Researcher: The target is a bacterial DNA polymerase III subunit gamma/tau C-terminal domain-containing protein.

Target sequence: MPADIPALPAQDPDTLTAPQSFRDIAEMFREKQEMLLYSQLYNFMVPVSFAAGKIDIWLDPAGDSSAPGTIKKHLSDWTKTNWIISLVPENRKTAEMKTLADEDREAQQQKLANAANHPIVKDVLARFPGARLSTIRDIAKQN

Starting antibody Fv, numbered sequentially along each chain: VH: EVKLVESGGDLVKPGGSLKLSCAASGFTFSSYKMSWVRQTPDKRLEWVATIVKDGSRTYYPDSVKGRFTISRDNAKNTLYLQIDSLKSEDTAIYFCARLEQEGLEDYWGQGTSVTVSS VL: DIVMTQSPATLSVTPGDRVSLSCRASQTVFDDLHWYQQKSHESPRLLIKFISFRESGIPSRFSGSGSGSDFTLSINSVEPEDVGVYYCQNGPRATSTFGGGTKLEIK

Folding the sequences together gives this model.
């Protein structure tokens, strides 16, 4: 039945059909509504190395040991590329290598610290001694 | 049908010890992480322990670490919680729960009641 | 450590009302936000996972929404069997924290 060949999404309006990072892979699973696998990628997998078609990860022991195989299957099917996912031992992981969840948590903590040091926030706190950072954060965001 | 049945709750004195059990049926027990969650008299829910599928790793919040020990016997389809050095704040209903994932309890038992009083 | 704050503490409604239950996190929790229902003398039951995905067997009148640190459970037409306490939860191990609950009751 050749009449049902749709236009291929090779010119996908979202230019992320070929993932460029581990985060792109996680977002691909989120967009496909594979939320359990997304959560495994996001919370329990540390990318040690990334190249097109190959990922080395350290899997937190609290993670699902079957998730890497399922991720490989979906990722290969969606990208039409044969992906390799290799589990590496913990001694390949350095202190700078983090899960996406840890990266995002640290980024949020830094954002709050920067807001507390913003000149406008410091000026408001000095003028209004009862003010709290949570009350002031909308002021800083408006800048 | 997934079924989790807790037992071993009791009235105990401060400083005492207690071992709770949870009998699992209706699913492949060894394929799931398990947790204990307690509900205090004010109706708050508190996670207190998690164990991975093969029992090789366990996790606890700081509030119970060192006093609580989660374990499992996959041959008997049974989850355990050993509670030592009982305090009055440990008074709660203790639920056994199956984890679809860490911090996602998709099935809960009926609970077993622990009361710590002098 | 993430604190999950639910409001209101009690919500009294008439059957057929549309209601919204609030859950606020002290930090951004991203997608690991889940909702549970506990009826009187029962154990909690998983209702909604990952903000908006209903668990199998949950009626379509239940829906979840939100992002970042502000989340909402909605019941678009409350039925008498919906009476109970509703809990939100941030899920990951180190931050596995439940909210204090919202009691839903019929006037």
């Amino acid at each position: 039945m050749p009449a049902d060949i749709p236009a291929l999404p090779a010119q996908d309006p979202d230019t992320l059909t070929a993932p460029q990072s581990f985060r792109d892979i996680a977002e691909m699973f989120r967009e496909k509504q594979e939320m359990l696998l997304y959560s495994q990628l996001y919370n329990f997998m540390v990318p040690v190395s990334f190249a097109a078609g190959k990922i080395d990860i350290w899997l937190d022991p609290a993670g699902d040991s079957s998730a890497p195989g399922t991720i490989k299957k979906h990722l290969s099917d969606w990208t039409k590329t044969n992906w390799i996912i290799s589990l590496v031992p913990e001694n390949r992981k350095t202190a700078e290598m983090k899960t996406l969840a840890d990266e995002d948590r640290e980024a949020q903590q830094q954002k709050l610290a920067n807001a507390a040091n913003h000149p406008i926030v410091k000026d408001v706190l000095a003028r209004f001694p009862g003010a709290r950072l949570s009350t002031i954060r909308d002021i800083a965001k408006q800048n | 049908e997934v079924k989790l049945v807790e037992s071993g709750g009791d009235l105990v004195k401060p400083g005492g010890s207690l071992k709770l059990s949870c009998a699992a049926s209706g699913f492949t027990f060894s394929s799931y992480k398990m947790s204990w969650v307690r509900q205090t008299p004010d109706k708050r829910l508190e996670w207190v322990a998690t164990i991975v599928k093969d029992g090789s790793r366990t996790y606890y919040p700081d509030s119970v670490k060192g006093r609580f020990t989660i374990s499992r016997d996959n041959a008997k389809n049974t989850l355990y919680l050993q509670i030592d050095s009982l305090k009055s704040e440990d008074t709660a209903i203790y639920f056994c729960a199956r984890l679809e994932q860490e911090g996602l309890e998709d099935y809960w038992g009926q609970g077993t009641s622990v009361t710590v009083s002098s | 450590d993430i604190v999950m704050t639910q409001s209101p503490a009690t919500l009294s409604v008439t059957p057929g009302d549309r209601v919204s239950l609030s859950c606020r996190a002290s930090q951004t929790v991203f997608d690991d936000l889940h909702w549970y229902q506990q009826k009187s003398h029962e154990s909690p039951r998983l209702l909604i996972k990952f903000i908006s995905f209903r668990e199998s067997g949950i009626p379509s009148r239940f829906s979840g929404s939100g992002s970042g640190s502000d989340f909402t459970l909605s019941i678009n037409s409350v039925e008498p069997e919906d009476v109970g306490v509703y809990y939100c939860q941030n899920g990951p191990r180190a931050t596995s924290t439940f909210g204090g609950g919202t009691k839903l009751e019929i006037k």

Modeller: All the structures and outcomes here are computed predictions, judged at the interface, rather than measurements.

Researcher: Would K to R at heavy position 53, with F to L at light position 53, make the binder hold the target more firmly?

Modeller: No, far less firmly, by prediction. In the starting design, heavy K53 forms a salt bridge with target D64, and light F53 rests against target Q33 and M35. The variant cannot be placed reliably, so its contacts are unknown and neither change can be singled out. The starting design remains our reference.

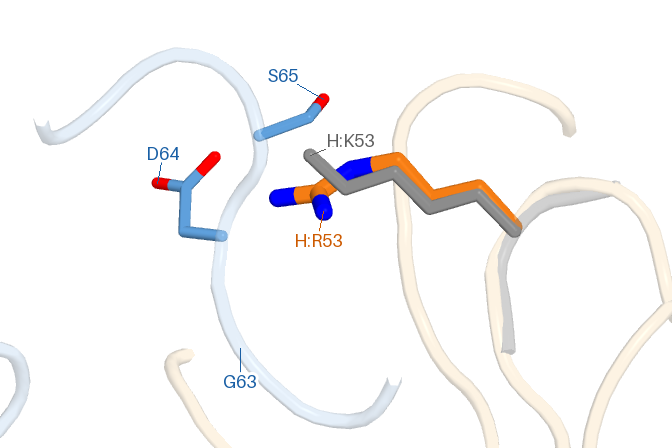
K to R at heavy position 53, overlaid on the reference pose near target G63, D64 and S65, with the old side chain gray, the new one orange and the target blue. Throughout, dashed lines are the polar contacts of just the one model drawn; the text goes by what most predictions agree on, which may be fewer bonds.

Researcher: Is V to I at heavy position 52 a downgrade from the reference?

Modeller: No, the prediction is essentially a lateral move. In CDR-H2, valine only grazes target P61, while isoleucine, one carbon larger, settles against it. The closer contact brings no clear benefit, so valine stays.

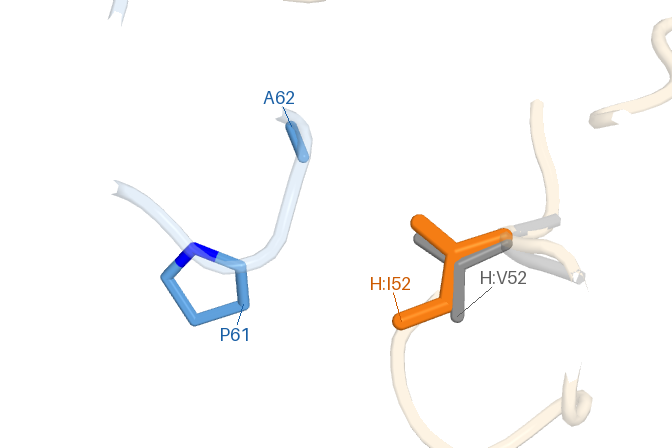
V to I at heavy position 52, beside target P61 and A62.

Researcher: What does D to F at light position 31 do to target engagement?

Modeller: Stronger engagement is predicted. This CDR-L1 aspartate makes a salt bridge with target R30, hydrogen-bonds to Y38 and touches M35. Phenylalanine gives up those polar bonds to lie against target Y38, S39 and Y42, and neighboring light F30 picks up target R105. This tyrosine-rich helical surface seems to suit a nonpolar partner. The design becomes the reference.

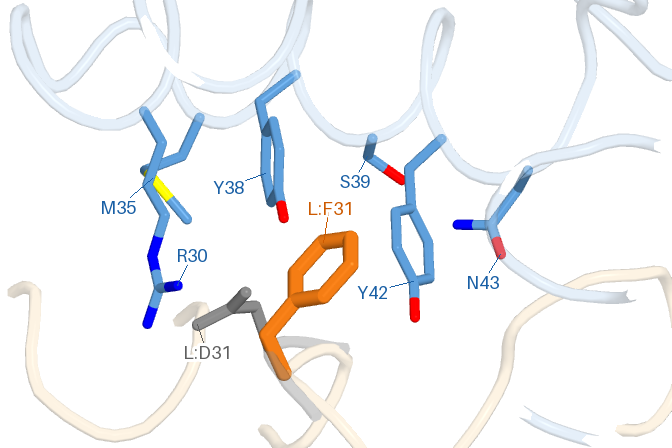
D to F at light position 31, among target R30, M35, Y38, S39 and Y42.

Researcher: Would F to L at light position 30, with R to H at light position 93, give a firmer hold?

Modeller: No, a looser one is expected. Light L30 still meets target D104 but trades R105 for Y42. Light R93, in CDR-L3, hydrogen-bonds to the backbone of target N43 and leans on F44, whereas the shorter histidine finds no lasting partner. Heavy Q101 also loses its bond to target Q40. Lost reach may matter, though the changes are not separated. Neither is kept.

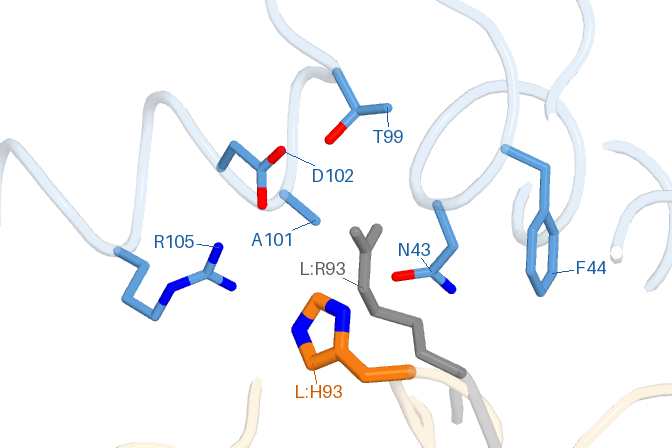
R to H at light position 93, near target N43, F44 and D102.

Researcher: Should E to P at heavy position 102 count as a downgrade?

Modeller: No, it is a predicted upgrade. The CDR-H3 glutamate only skims target F44 and A62, while proline sits against the F44 ring. Heavy K33 gains packing with target A62, although light F30 loses target R105. Removing a charge from beside these nonpolar residues plausibly helps. This is the new reference.

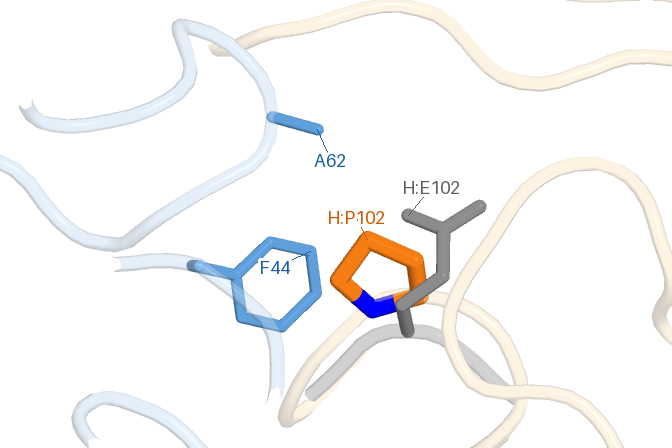
E to P at heavy position 102, beside target F44 and A62.

Researcher: What follows from V to F at heavy position 52 together with F to Y at light position 30?

Modeller: Probably weaker engagement, as modelled. Heavy F52 presses on target P61 and A62, which valine only brushes, but heavy Y59 loses its contact with that alanine. Light Y30 keeps target D104 and adds Y42. The ring at heavy 52 may crowd its neighbors, though either change could be responsible. The reference stands.

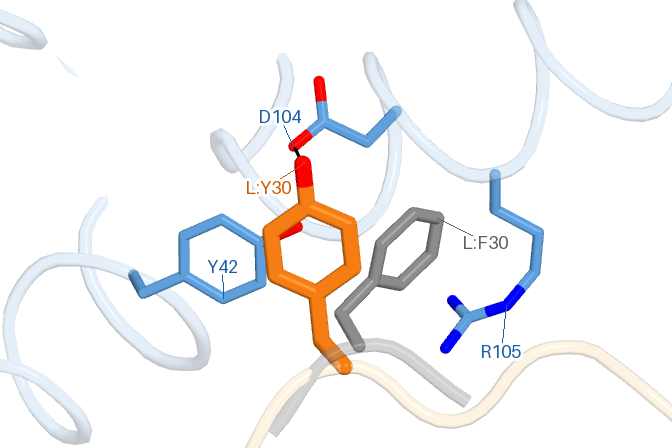
F to Y at light position 30, near target Y42, D104 and R105.

Researcher: With K to L at heavy position 33 and F to I at light position 31, would the binder hold on more firmly?

Modeller: Yes, more firmly in the prediction. In CDR-H1, leucine keeps lysine's packing against target A62 but cannot make its hydrogen bonds to the A62 and G63 backbone. Light I31 retains target Y38, S39 and Y42 while releasing M35. Light R93 gains packing with target N43 and loses a salt bridge to D60. Leucine may be cheaper to bury than a charged lysine, but the credit belongs to the pair. Both enter the reference.

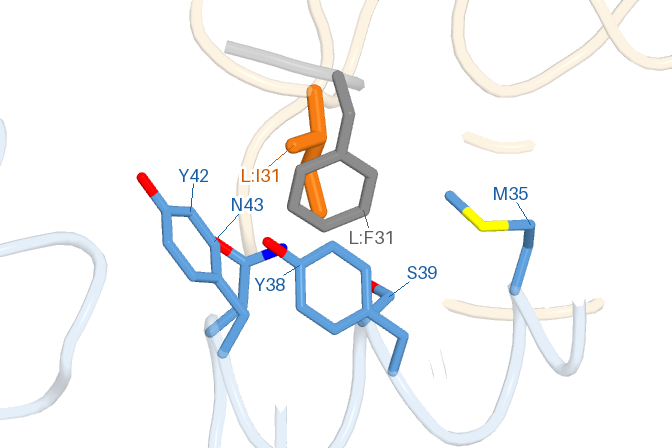
F to I at light position 31, among target M35, Y38, S39 and Y42.

Researcher: Is R to Q at light position 93 a step down?

Modeller: No, it is computed to be a sideways step. Both side chains lie against target N43 and F44. Glutamine replaces arginine's salt bridge to target D102 with hydrogen bonds to T99 and the N43 backbone, apparently an even exchange. Arginine stays.

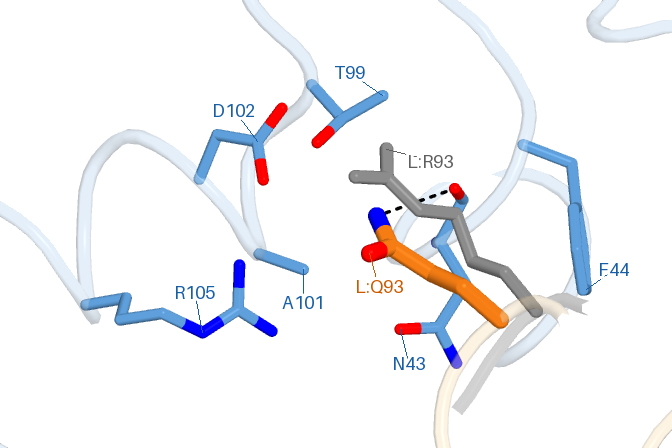
R to Q at light position 93, near target N43, F44, T99 and D102.

Researcher: How does engagement respond to K to S at heavy position 53 plus I to F at light position 31?

Modeller: Little change is predicted. Heavy S53 loses the salt bridge to target D64 and has no stable contact. Light F31 adds target M35, while light F30 shifts from target D104 and R105 to R30 and Y38. Gains may offset losses, or neither may matter much, so the bridge looks dispensable in this combination. The reference is unchanged.

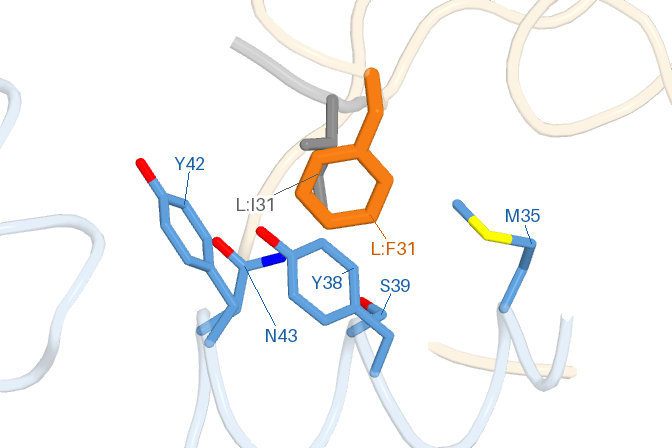
I to F at light position 31, among target M35, Y38, S39 and Y42.

Researcher: Would V to W at heavy position 52 tighten the hold?

Modeller: No, the modelled hold is weaker. Valine touches target A62, while tryptophan also covers P61 and hydrogen-bonds to its backbone. Light R93 regains the bridge to target D60 but loses packing with N43. The added contacts do not explain the decline. Given the isoleucine and phenylalanine designs, I infer limited room beside this target loop. Valine stays.

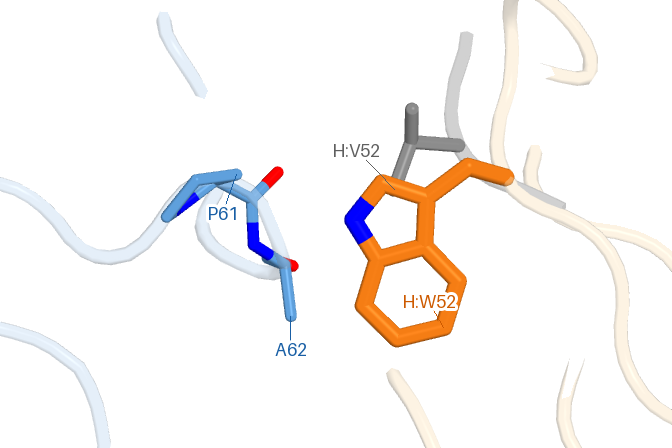
V to W at heavy position 52, beside target P61 and A62.

Researcher: Should we consider Q to F at heavy position 101 a downgrade?

Modeller: Yes, a large predicted downgrade. This CDR-H3 glutamine hydrogen-bonds to target S39. No trustworthy arrangement emerges for the variant, so I can only infer that a bulky ring unable to make that bond suits the spot poorly. Glutamine is retained.

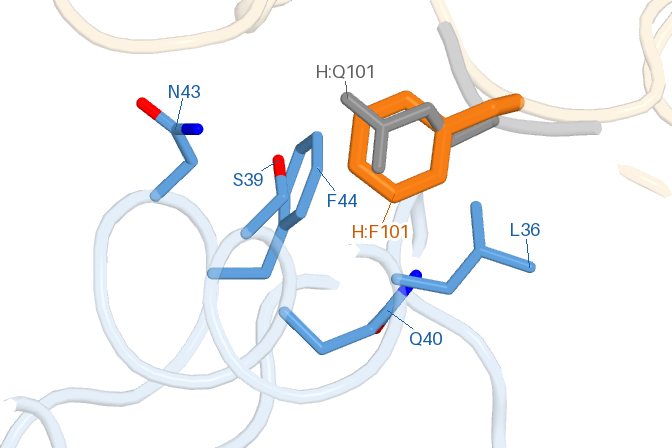
Q to F at heavy position 101, near target L36, S39, Q40, N43 and F44.

Researcher: What do you expect from I to R at light position 31 with R to F at light position 93?

Modeller: Much weaker engagement is expected. Light R31 leaves target S39 and Y42 and lies against M35, Y38 and R30, bringing like charges together. Light F93 contacts target F44, D60 and A62 but forfeits the D102 salt bridge. New hydrogen bonds, from heavy Y59 to target D60 and light D32 to target S39, do not compensate. Repulsion is a plausible contributor, though it is not isolated. Both changes are dropped.

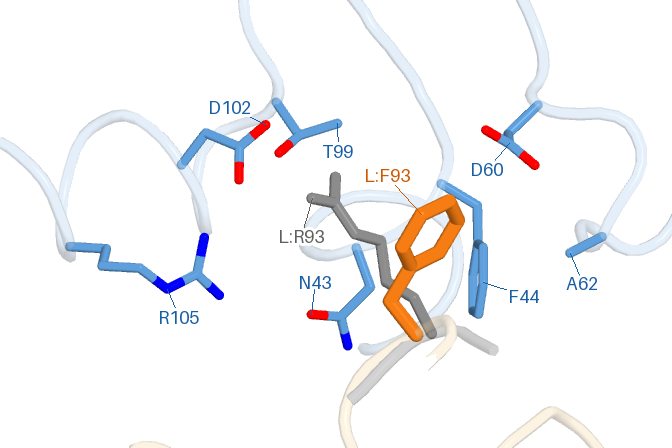
R to F at light position 93, near target N43, F44, D60, A62 and D102.

Researcher: Would the binder grip more firmly with P to S at heavy position 102?

Modeller: No, about as firmly as before, by prediction. Serine keeps the contact with target F44 and loses A62. That suggests proline's rigid ring is not essential, and that being small and uncharged may suffice. Proline remains.

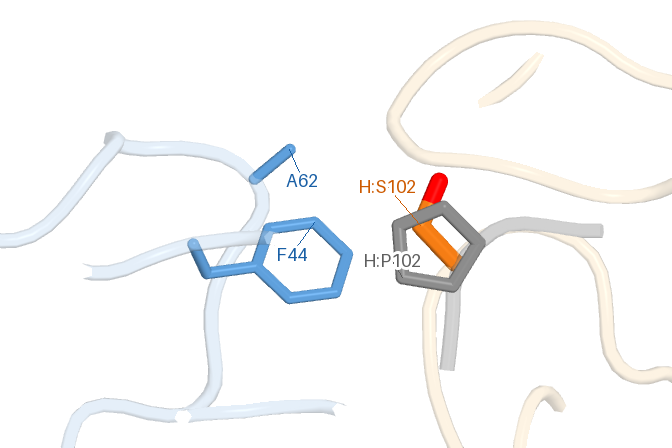
P to S at heavy position 102, beside target F44 and A62.

Researcher: Is D to G at light position 32, combined with F to W at light position 53, a downgrade?

Modeller: Yes, it is modelled as one. Light D32 hydrogen-bonds to target N43, and glycine has no side chain to do so. In CDR-L2, tryptophan meets target Q33 and M35, as phenylalanine does. Bonds appear from heavy Q101 to target Q40 and from the light P92 backbone to target N43. The missing aspartate may outweigh them, although the larger ring could also cost something. Neither change carries forward.

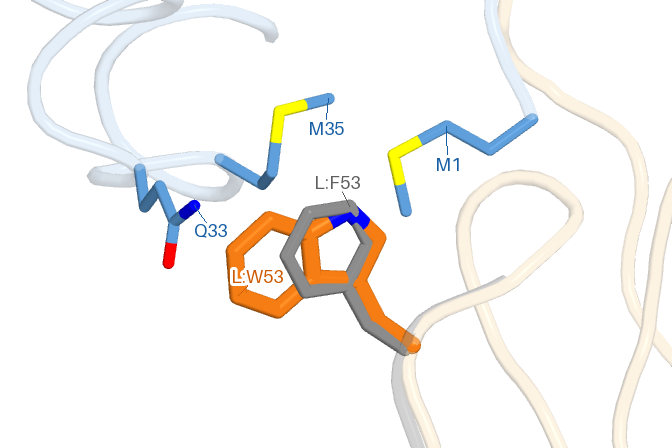
F to W at light position 53, near target M1, Q33 and M35.

Researcher: Predict the consequence of Y to R at heavy position 59 and T to F at light position 28.

Modeller: Far weaker engagement is predicted. Heavy Y59 rests on target A62, whereas arginine makes no consistent contact. Light F28 still touches target Q108 but lacks threonine's hydrogen bond to it. Light P92 also takes over from light R93 against target N43 and F44. Losses at two separate parts of the site may add up, in unknown shares. The reference holds.

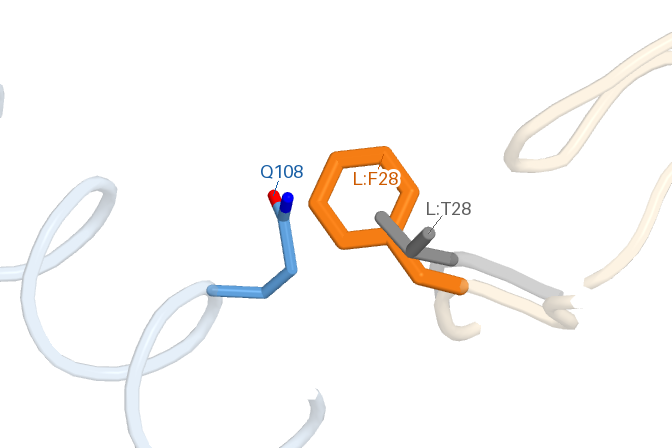
T to F at light position 28, beside target Q108.

Researcher: Would L to F at heavy position 104 give a firmer grip?

Modeller: No, the computed grip is less firm. The CDR-H3 leucine hardly reaches target L36, while phenylalanine lies against it. Heavy Q101 also gains contact with target L36 and a bond to Q40. These gains leave the outcome unexplained. Leucine stays.

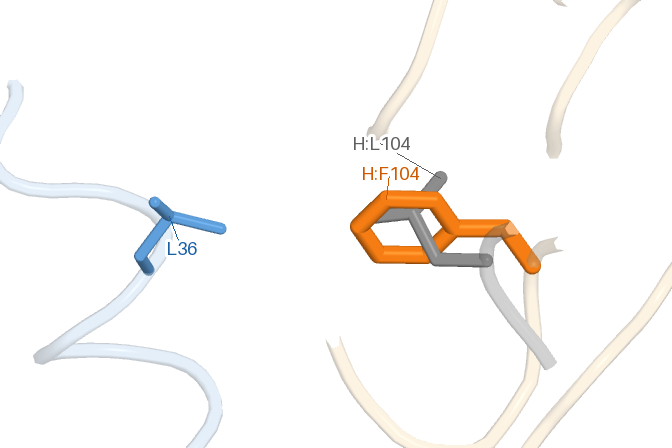
L to F at heavy position 104, beside target L36.

Researcher: Does P to T at heavy position 102 rank as a downgrade?

Modeller: No, it is predicted to be about level. Threonine only brushes target F44 and A62, where proline sits snugly. Heavy Q101 gains a bond to target Q40, and light R93 loses packing with target N43. As with serine, avoiding glutamate seems to matter more than close packing. Proline is kept.

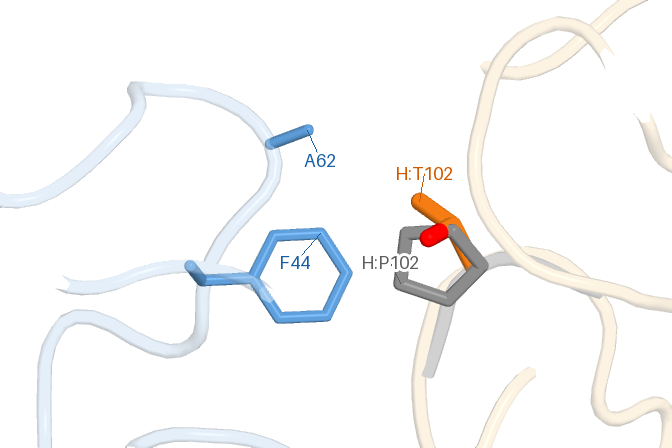
P to T at heavy position 102, beside target F44 and A62.

Researcher: Which design ranks highest overall?

Modeller: The one that differs from the start by K to L at heavy position 33, E to P at heavy position 102 and D to I at light position 31. It is predicted to be far better than the starting design, with a confidently modelled interface.

Its sequence is: VH: EVKLVESGGDLVKPGGSLKLSCAASGFTFSSYLMSWVRQTPDKRLEWVATIVKDGSRTYYPDSVKGRFTISRDNAKNTLYLQIDSLKSEDTAIYFCARLEQPGLEDYWGQGTSVTVSS VL: DIVMTQSPATLSVTPGDRVSLSCRASQTVFIDLHWYQQKSHESPRLLIKFISFRESGIPSRFSGSGSGSDFTLSINSVEPEDVGVYYCQNGPRATSTFGGGTKLEIK

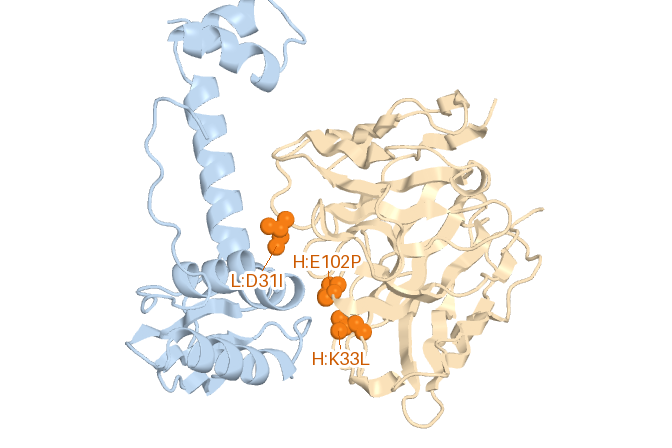
The whole final complex, with the target pale blue, the binder pale orange and the side chains that differ from the start as orange spheres.

Researcher: What does this target want from a binder?

Modeller: Along the target's helical face, the predictions favor a hydrophobic residue, isoleucine or phenylalanine, at light 31 against target Y38, S39 and Y42. Around it, the best design keeps aromatic light F30, F50 and F53, with hydrogen bonds from heavy Q101 to target S39, light D32 to target N43 and light T28 to target Q108. Of these surrounding residues, only heavy Q101 is changed on its own. Light 93 accepts a long polar side chain, arginine or glutamine.

At the target loop around P61 and A62, the favored arrangement has leucine at heavy 33, valine or isoleucine at heavy 52 and tyrosine at heavy 59, with heavy K53 bridging to target D64, perhaps dispensably. Heavy 102, beside target F44, does best small and uncharged.

The predictions argue against charge at light 31, glutamate at heavy 102, and large aromatic rings at heavy 52, 101 and 104, even where a ring adds contacts.